# Mutating a minibinder against a fimbrin-3 CH domain

The target is a calponin-homology (CH) domain from Arabidopsis thaliana fimbrin-3.

Target sequence: LPPEKVLLKWMNFHLKKGGYKKTVGNFSSDLKDAQAYAYLLNVLAPEHCDPATLNAEDDLERANMVLEHAERMNCKRYLTAEEIVEGSSYLNLAFVAQIFHERN

Starting binder, 82 residues: MEELKRKAREAAKNEKARREFIRELIKHLEEAEKSGDKDTMEKLLEYGLIAKNISKGFSDPIDKKILEIIIQLIPSFILSQN

The target site includes a loop bearing K76 and Y78, the acidic E83, a helix spanning S89 to E102, and nearby P3. The binder faces it with helices 2 and 4. All structures and binding changes here are computed, not measured. Each mutant is made from the baseline, meaning the best binder so far.

## Mutant 1: L73V/F77V

In binder helix 4, L73 rests against target Y90, while F77 only grazes it. With both mutations, the target is predicted to find the binder a tighter partner. Both valines contact Y90, and binder Q72 picks up target P3. Smaller side chains may fit around the ring more easily. This becomes the baseline.

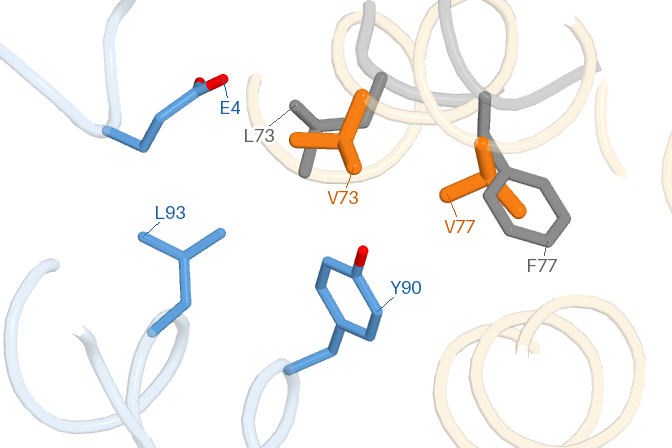
L73V/F77V beside target E4, Y90 and L93, with old side chains gray, new ones orange and target residues blue. These views use one predicted model apiece and draw its polar contacts as dashes; some don't hold up in repeat predictions, and the text doesn't count them.

## Mutant 2: R19G/I62F/K65G

Binder R19 touches target K76 and Y78, I62 touches target Q98, H101 and E102, and K65 also meets H101. The mutant is expected to bind far worse. No reliable binding mode emerges, perhaps because the glycines remove contacts and destabilize both helices.

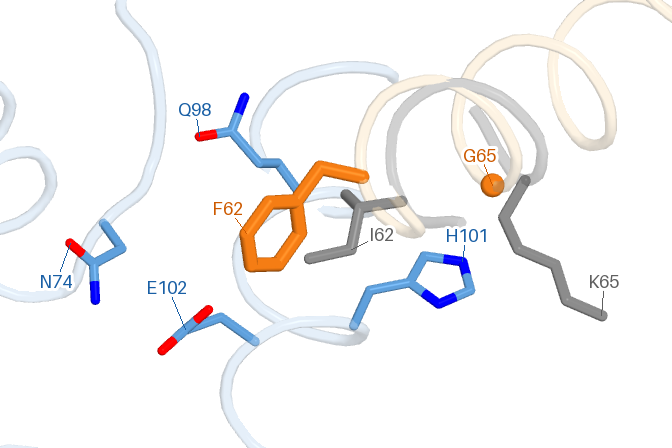
I62F/K65G near target Q98, H101 and E102.

## Mutant 3: R23K/L29Y

Binder R23 hydrogen-bonds to the target's Y78 backbone and forms a salt bridge with its E83, while L29 lies against target Y90. The modelled binder holds on far less firmly, with no settled position. Lysine may fail to bridge both partners, or tyrosine may crowd Y90.

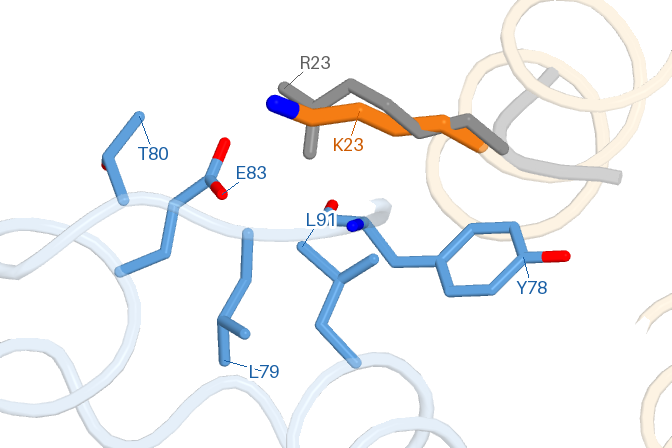
R23K near target Y78 and E83.

## Mutant 4: I26F/E30L

Binder I26 sits against target Y90 and L91, and binder E30 hydrogen-bonds to their backbone. Predicted affinity drops sharply, and the docking becomes uncertain. Phenylalanine may be too large, and leucine's side chain cannot hydrogen-bond.

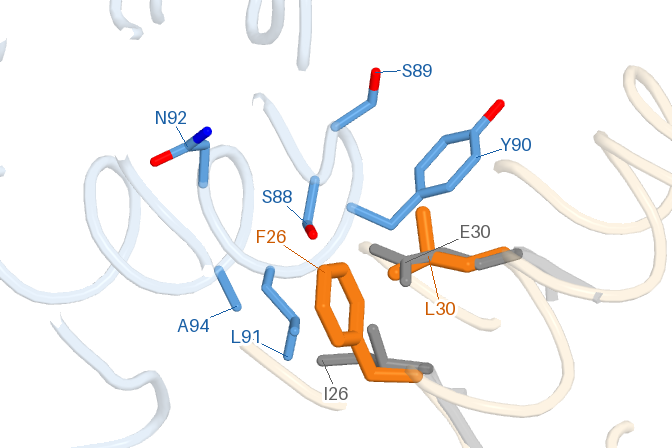
I26F/E30L laid onto the baseline pose, near target S89, Y90 and L91.

## Mutant 5: I69L

Binder I69, in helix 4, touches target P3 and L93. With leucine there, the target is expected to find a tighter partner. L69 keeps both neighbors, although binder Q72 loses P3. Moving the side chain's branch outward probably suits this hydrophobic patch or the helix itself. I69L joins the baseline.

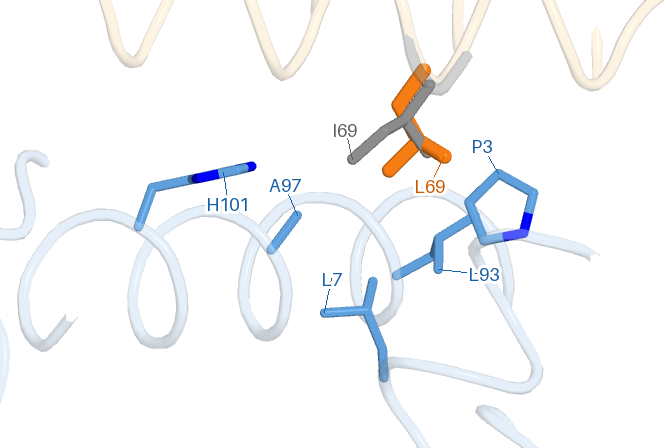
I69L near target P3, L7 and L93.

## Mutant 6: R23Y/D63W

Binder R23 links the target's Y78 backbone to its E83, and binder D63 also hydrogen-bonds to Y78. Binding is predicted to be far worse. The binder shifts, bringing both new rings against target A94 and Q98, and those original polar links disappear. The added bulk seems to force a poorer arrangement despite the new contacts.

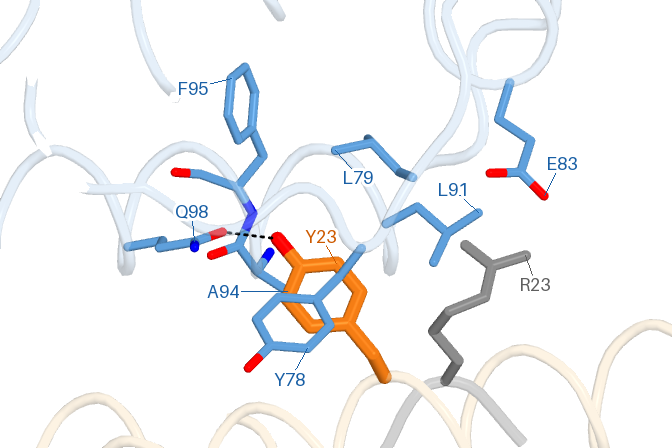
R23Y near target Y78, E83, A94 and Q98.

## Mutant 7: K16E/L49E/Q72S

Binder K16, in a loop, and L49, in helix 3, make no lasting target contact, and Q72 just brushes target P3. The modelled binder holds on about as firmly. None of the replacements engages the target, which probably explains it. The baseline stays.

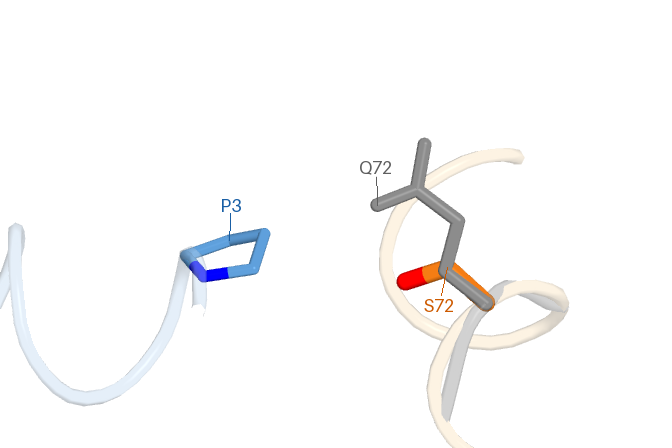
Q72S near target P3.

## Mutant 8: R19Y/R23P/Q72E

Both binder arginines contact target Y78, with R23 also pairing with target E83, while Q72 skims target P3. Computed affinity falls steeply, leaving no trustworthy complex. Proline inside helix 2 is the likeliest culprit, though it is not tested alone.

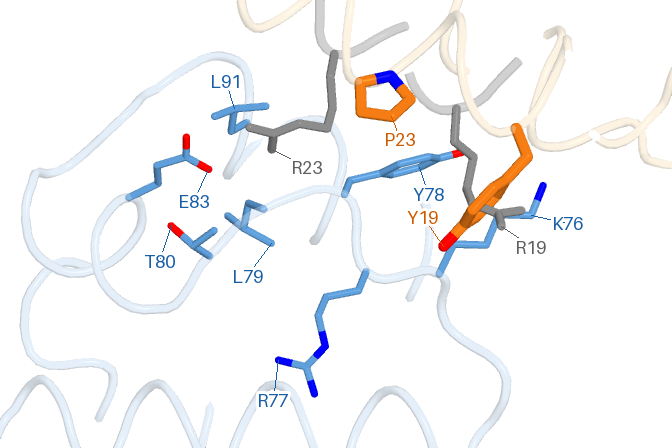
R19Y/R23P near target K76, Y78 and E83.

## Mutant 9: E30L/D60G/L69M

Binder E30 bonds to the target backbone from S89 to L91, loop residue D60 pairs with target K76, and L69 covers target P3 and L93. The prediction is a much looser partner that cannot be placed reliably. Losing polar links at separate parts of the site may be responsible.

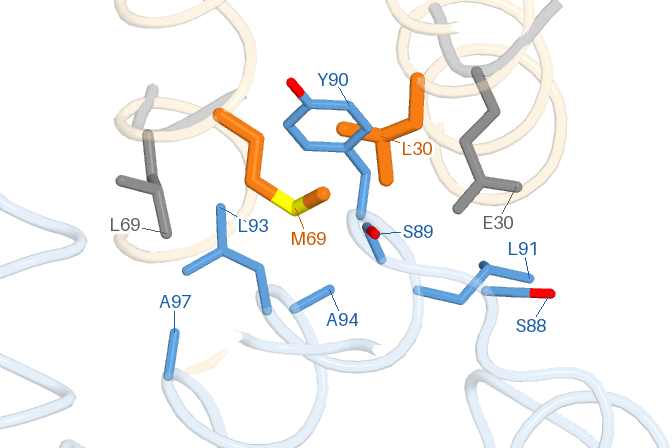
E30L/L69M laid onto the baseline pose, near target S89, Y90 and L93.

## Mutant 10: K27E/E30I/I66K

Binder K27 lightly touches target E83, E30 bonds to the backbone around target Y90, and I66 nestles among target Y78, A94 and Q98. This mutant is expected to bind far worse, and its placement is unresolved. Plausibly, E27 repels target E83 while K66 buries a charge.

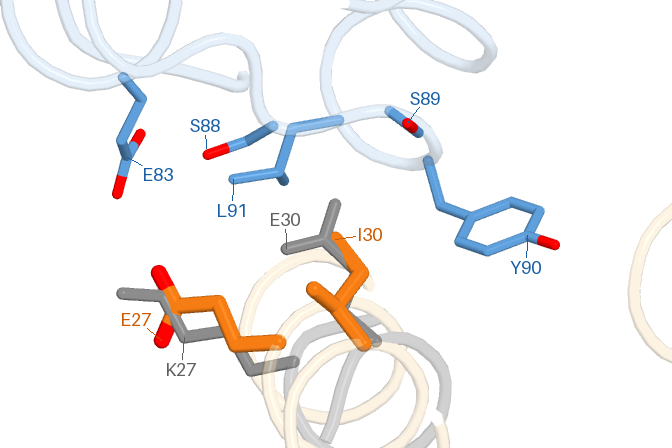
K27E/E30I laid onto the baseline pose, near target E83 and Y90.

## Mutant 11: E30S/E33V

Binder E30 makes those same backbone bonds, and E33 both touches and hydrogen-bonds to target Y90. With these mutations, the predicted hold is about as firm. Binder S30 hardly reaches Y90, while V33 leans on it. The glutamates' hydrogen bonds therefore look dispensable, unless valine's packing compensates. The baseline is unchanged.

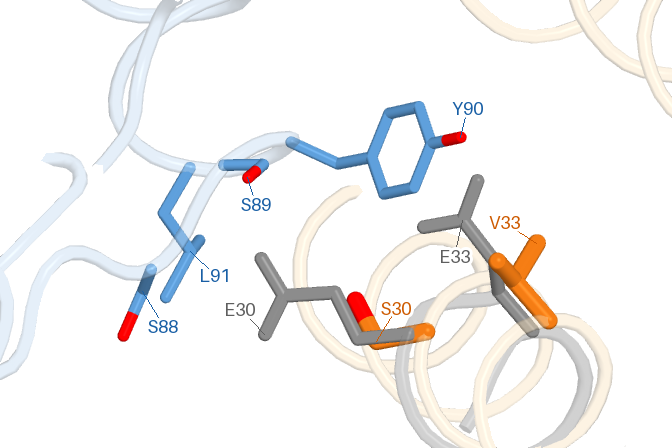
E30S/E33V near target S89, Y90 and L91.

## Mutant 12: R19D

Binder R19 lies against target Y78 and K76, placing two positive charges close together. Predicted affinity worsens. D19 keeps both neighbors and gains a salt bridge to K76, but binder R23 stops packing against Y78. Arginine's length or helix preference may matter more than pairing these charges.

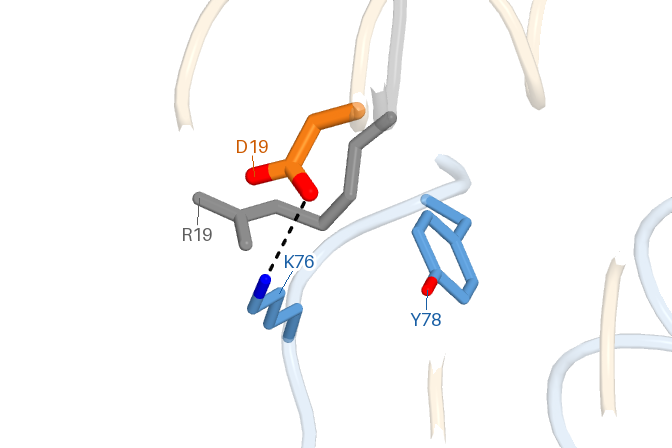
R19D near target K76 and Y78.

## Mutant 13: I66L

Binder I66 occupies the space between target Y78, A94 and Q98. With leucine, the target is predicted to find a much looser partner. L66 keeps those neighbors and adds target A97, while binder I62 loses Q98. Such small changes hardly explain the drop, though exact shape may matter here.

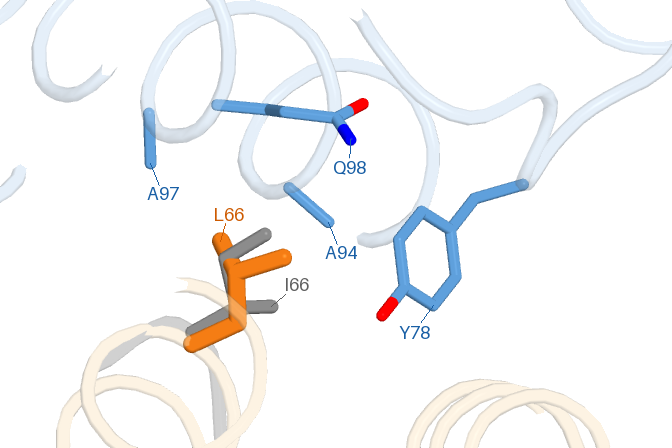
I66L among target Y78, A94, A97 and Q98.

## Mutant 14: R19Y/I66F

Binder R19 and I66 reach target Y78 from helices 2 and 4, respectively. Binding is expected to be far worse, and no convincing complex forms. The rings may overcrowd the space around Y78.

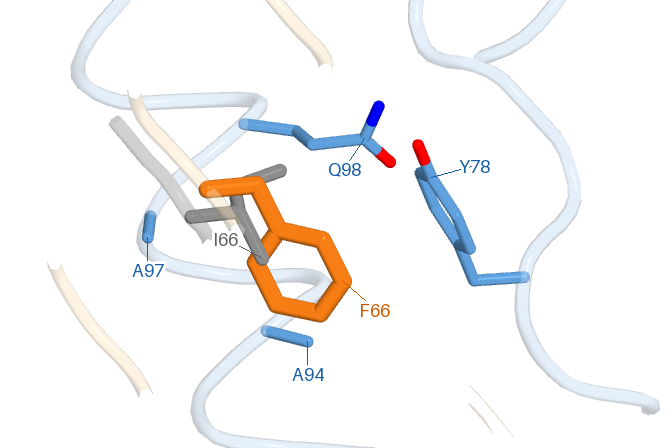
I66F among target Y78, A94, A97 and Q98.

## Mutant 15: E33K/I66A

Binder E33 hydrogen-bonds to target Y90, and I66 meets target Y78, A94 and Q98. The modelled hold is far weaker, with no dependable geometry. Since E33 is replaced without net cost in mutant 11, a cavity left by alanine seems the likelier cause, though lysine may contribute.

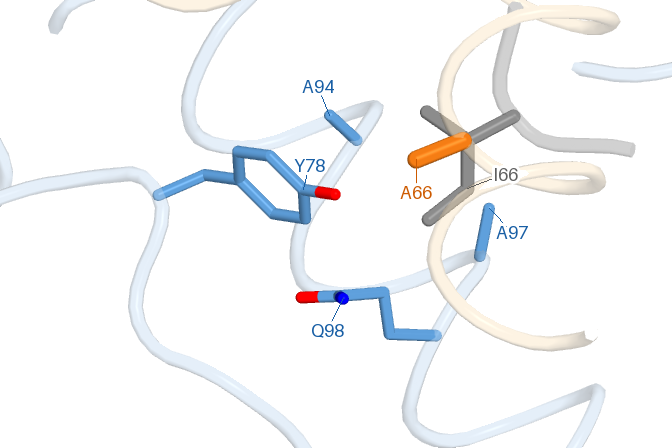
I66A among target Y78, A94, A97 and Q98.

## Mutant 16: R23P/L29R/L69R

Binder R23 bridges target Y78 and E83, L29 touches target Y90, and L69 covers target P3 and L93. Computed affinity plunges, and the binder's position is unclear. Proline may distort helix 2, while the new arginines put charge into hydrophobic contacts.

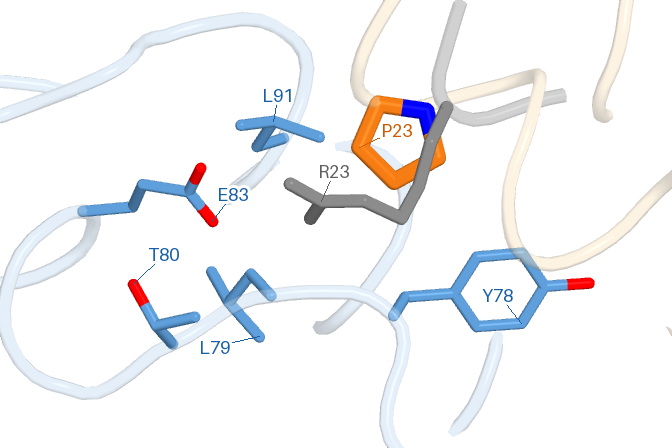
R23P laid onto the baseline pose, near target Y78 and E83.

## Mutant 17: R18L/D39E/P75E

These binder residues sit in helices 2, 3 and 4, respectively, and none consistently touches the target. The prediction is a much tighter partner. The replacements also stay off the interface. Target K76 loses both its salt bridge with binder E15 and its close approach to the charge of binder R19, and binder R23 no longer packs against target Y78.

These contacts do not readily explain the gain. Steadier helices might, since glutamate suits a helix better than proline or aspartate, but no single mutation can be credited. All three enter the baseline.

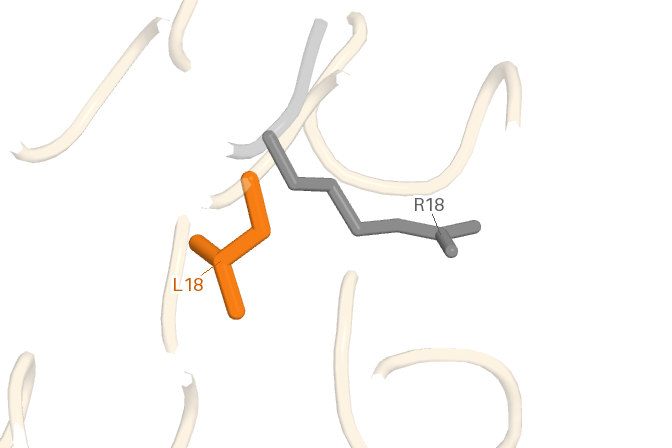
R18L, with no target residue close enough to draw.

## Mutant 18: R19M/R23L

Binder R19 rests on target K76 and Y78, and R23 ties the Y78 backbone to target E83. This mutant is predicted to bind far worse, without a well-defined docking. Leucine can make neither of R23's polar links, which probably contributes.

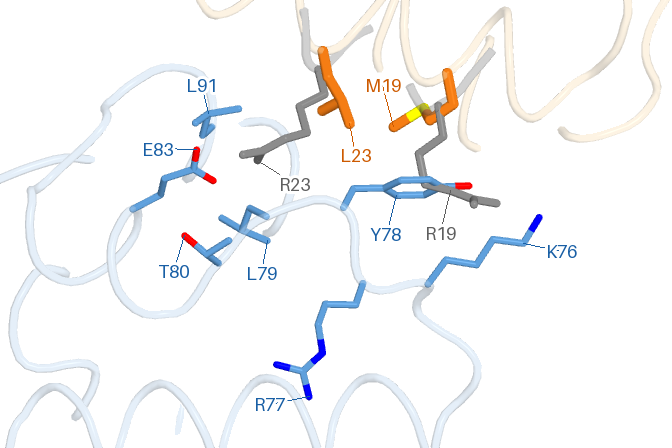
R19M/R23L near target K76, Y78 and E83.

## Mutant 19: I22F/I26Q

In binder helix 2, I22 touches target Y78, and I26 touches target Y90 and L91. The modelled binder holds on far less firmly. Both replacements keep those neighbors, Q26 adds target S88, and new salt bridges form with target K76, but binder E30 loses Y90. Extra bulk or a polar group on the hydrophobic face may spoil the fit.

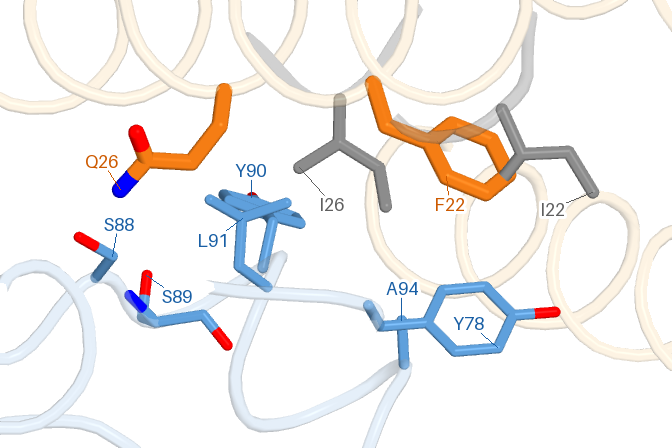
I22F/I26Q near target Y78, S88, Y90 and L91.

## What this target wants

The best design is mutant 17, carrying R18L/D39E/I69L/L73V/P75E/F77V, and it is predicted to bind far better than the start.

Final sequence: MEELKRKAREAAKNEKALREFIRELIKHLEEAEKSGDKETMEKLLEYGLIAKNISKGFSDPIDKKILELIIQVIESVILSQN

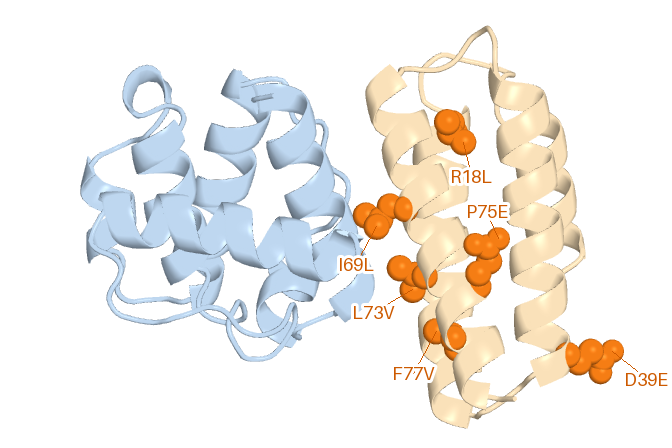
The final complex, with the target pale blue, the binder pale orange and side chains changed from the start as orange spheres.

The predictions favor aliphatic side chains around the target's two tyrosines: binder I22 and I66 against Y78, and binder I26, L29 and V73 against Y90, with V73 introduced alongside V77. Shape matters, since leucine beats isoleucine at binder position 69 but loses badly at 66.

Among the binder's polar residues, they favor arginine over aspartate at 19, and keeping R23 to bridge the target's Y78 backbone and E83, with D63 also bonding to Y78. The evidence for those last two positions comes only from combined mutations. Binder positions 30 and 33 accept either glutamates or a serine and valine pair.

The predictions argue against glycine or proline in the contacting helices, and against large rings or charges at the hydrophobic contacts. They also favor looking beyond the interface, where helix-friendly mutations accompany the largest computed gain.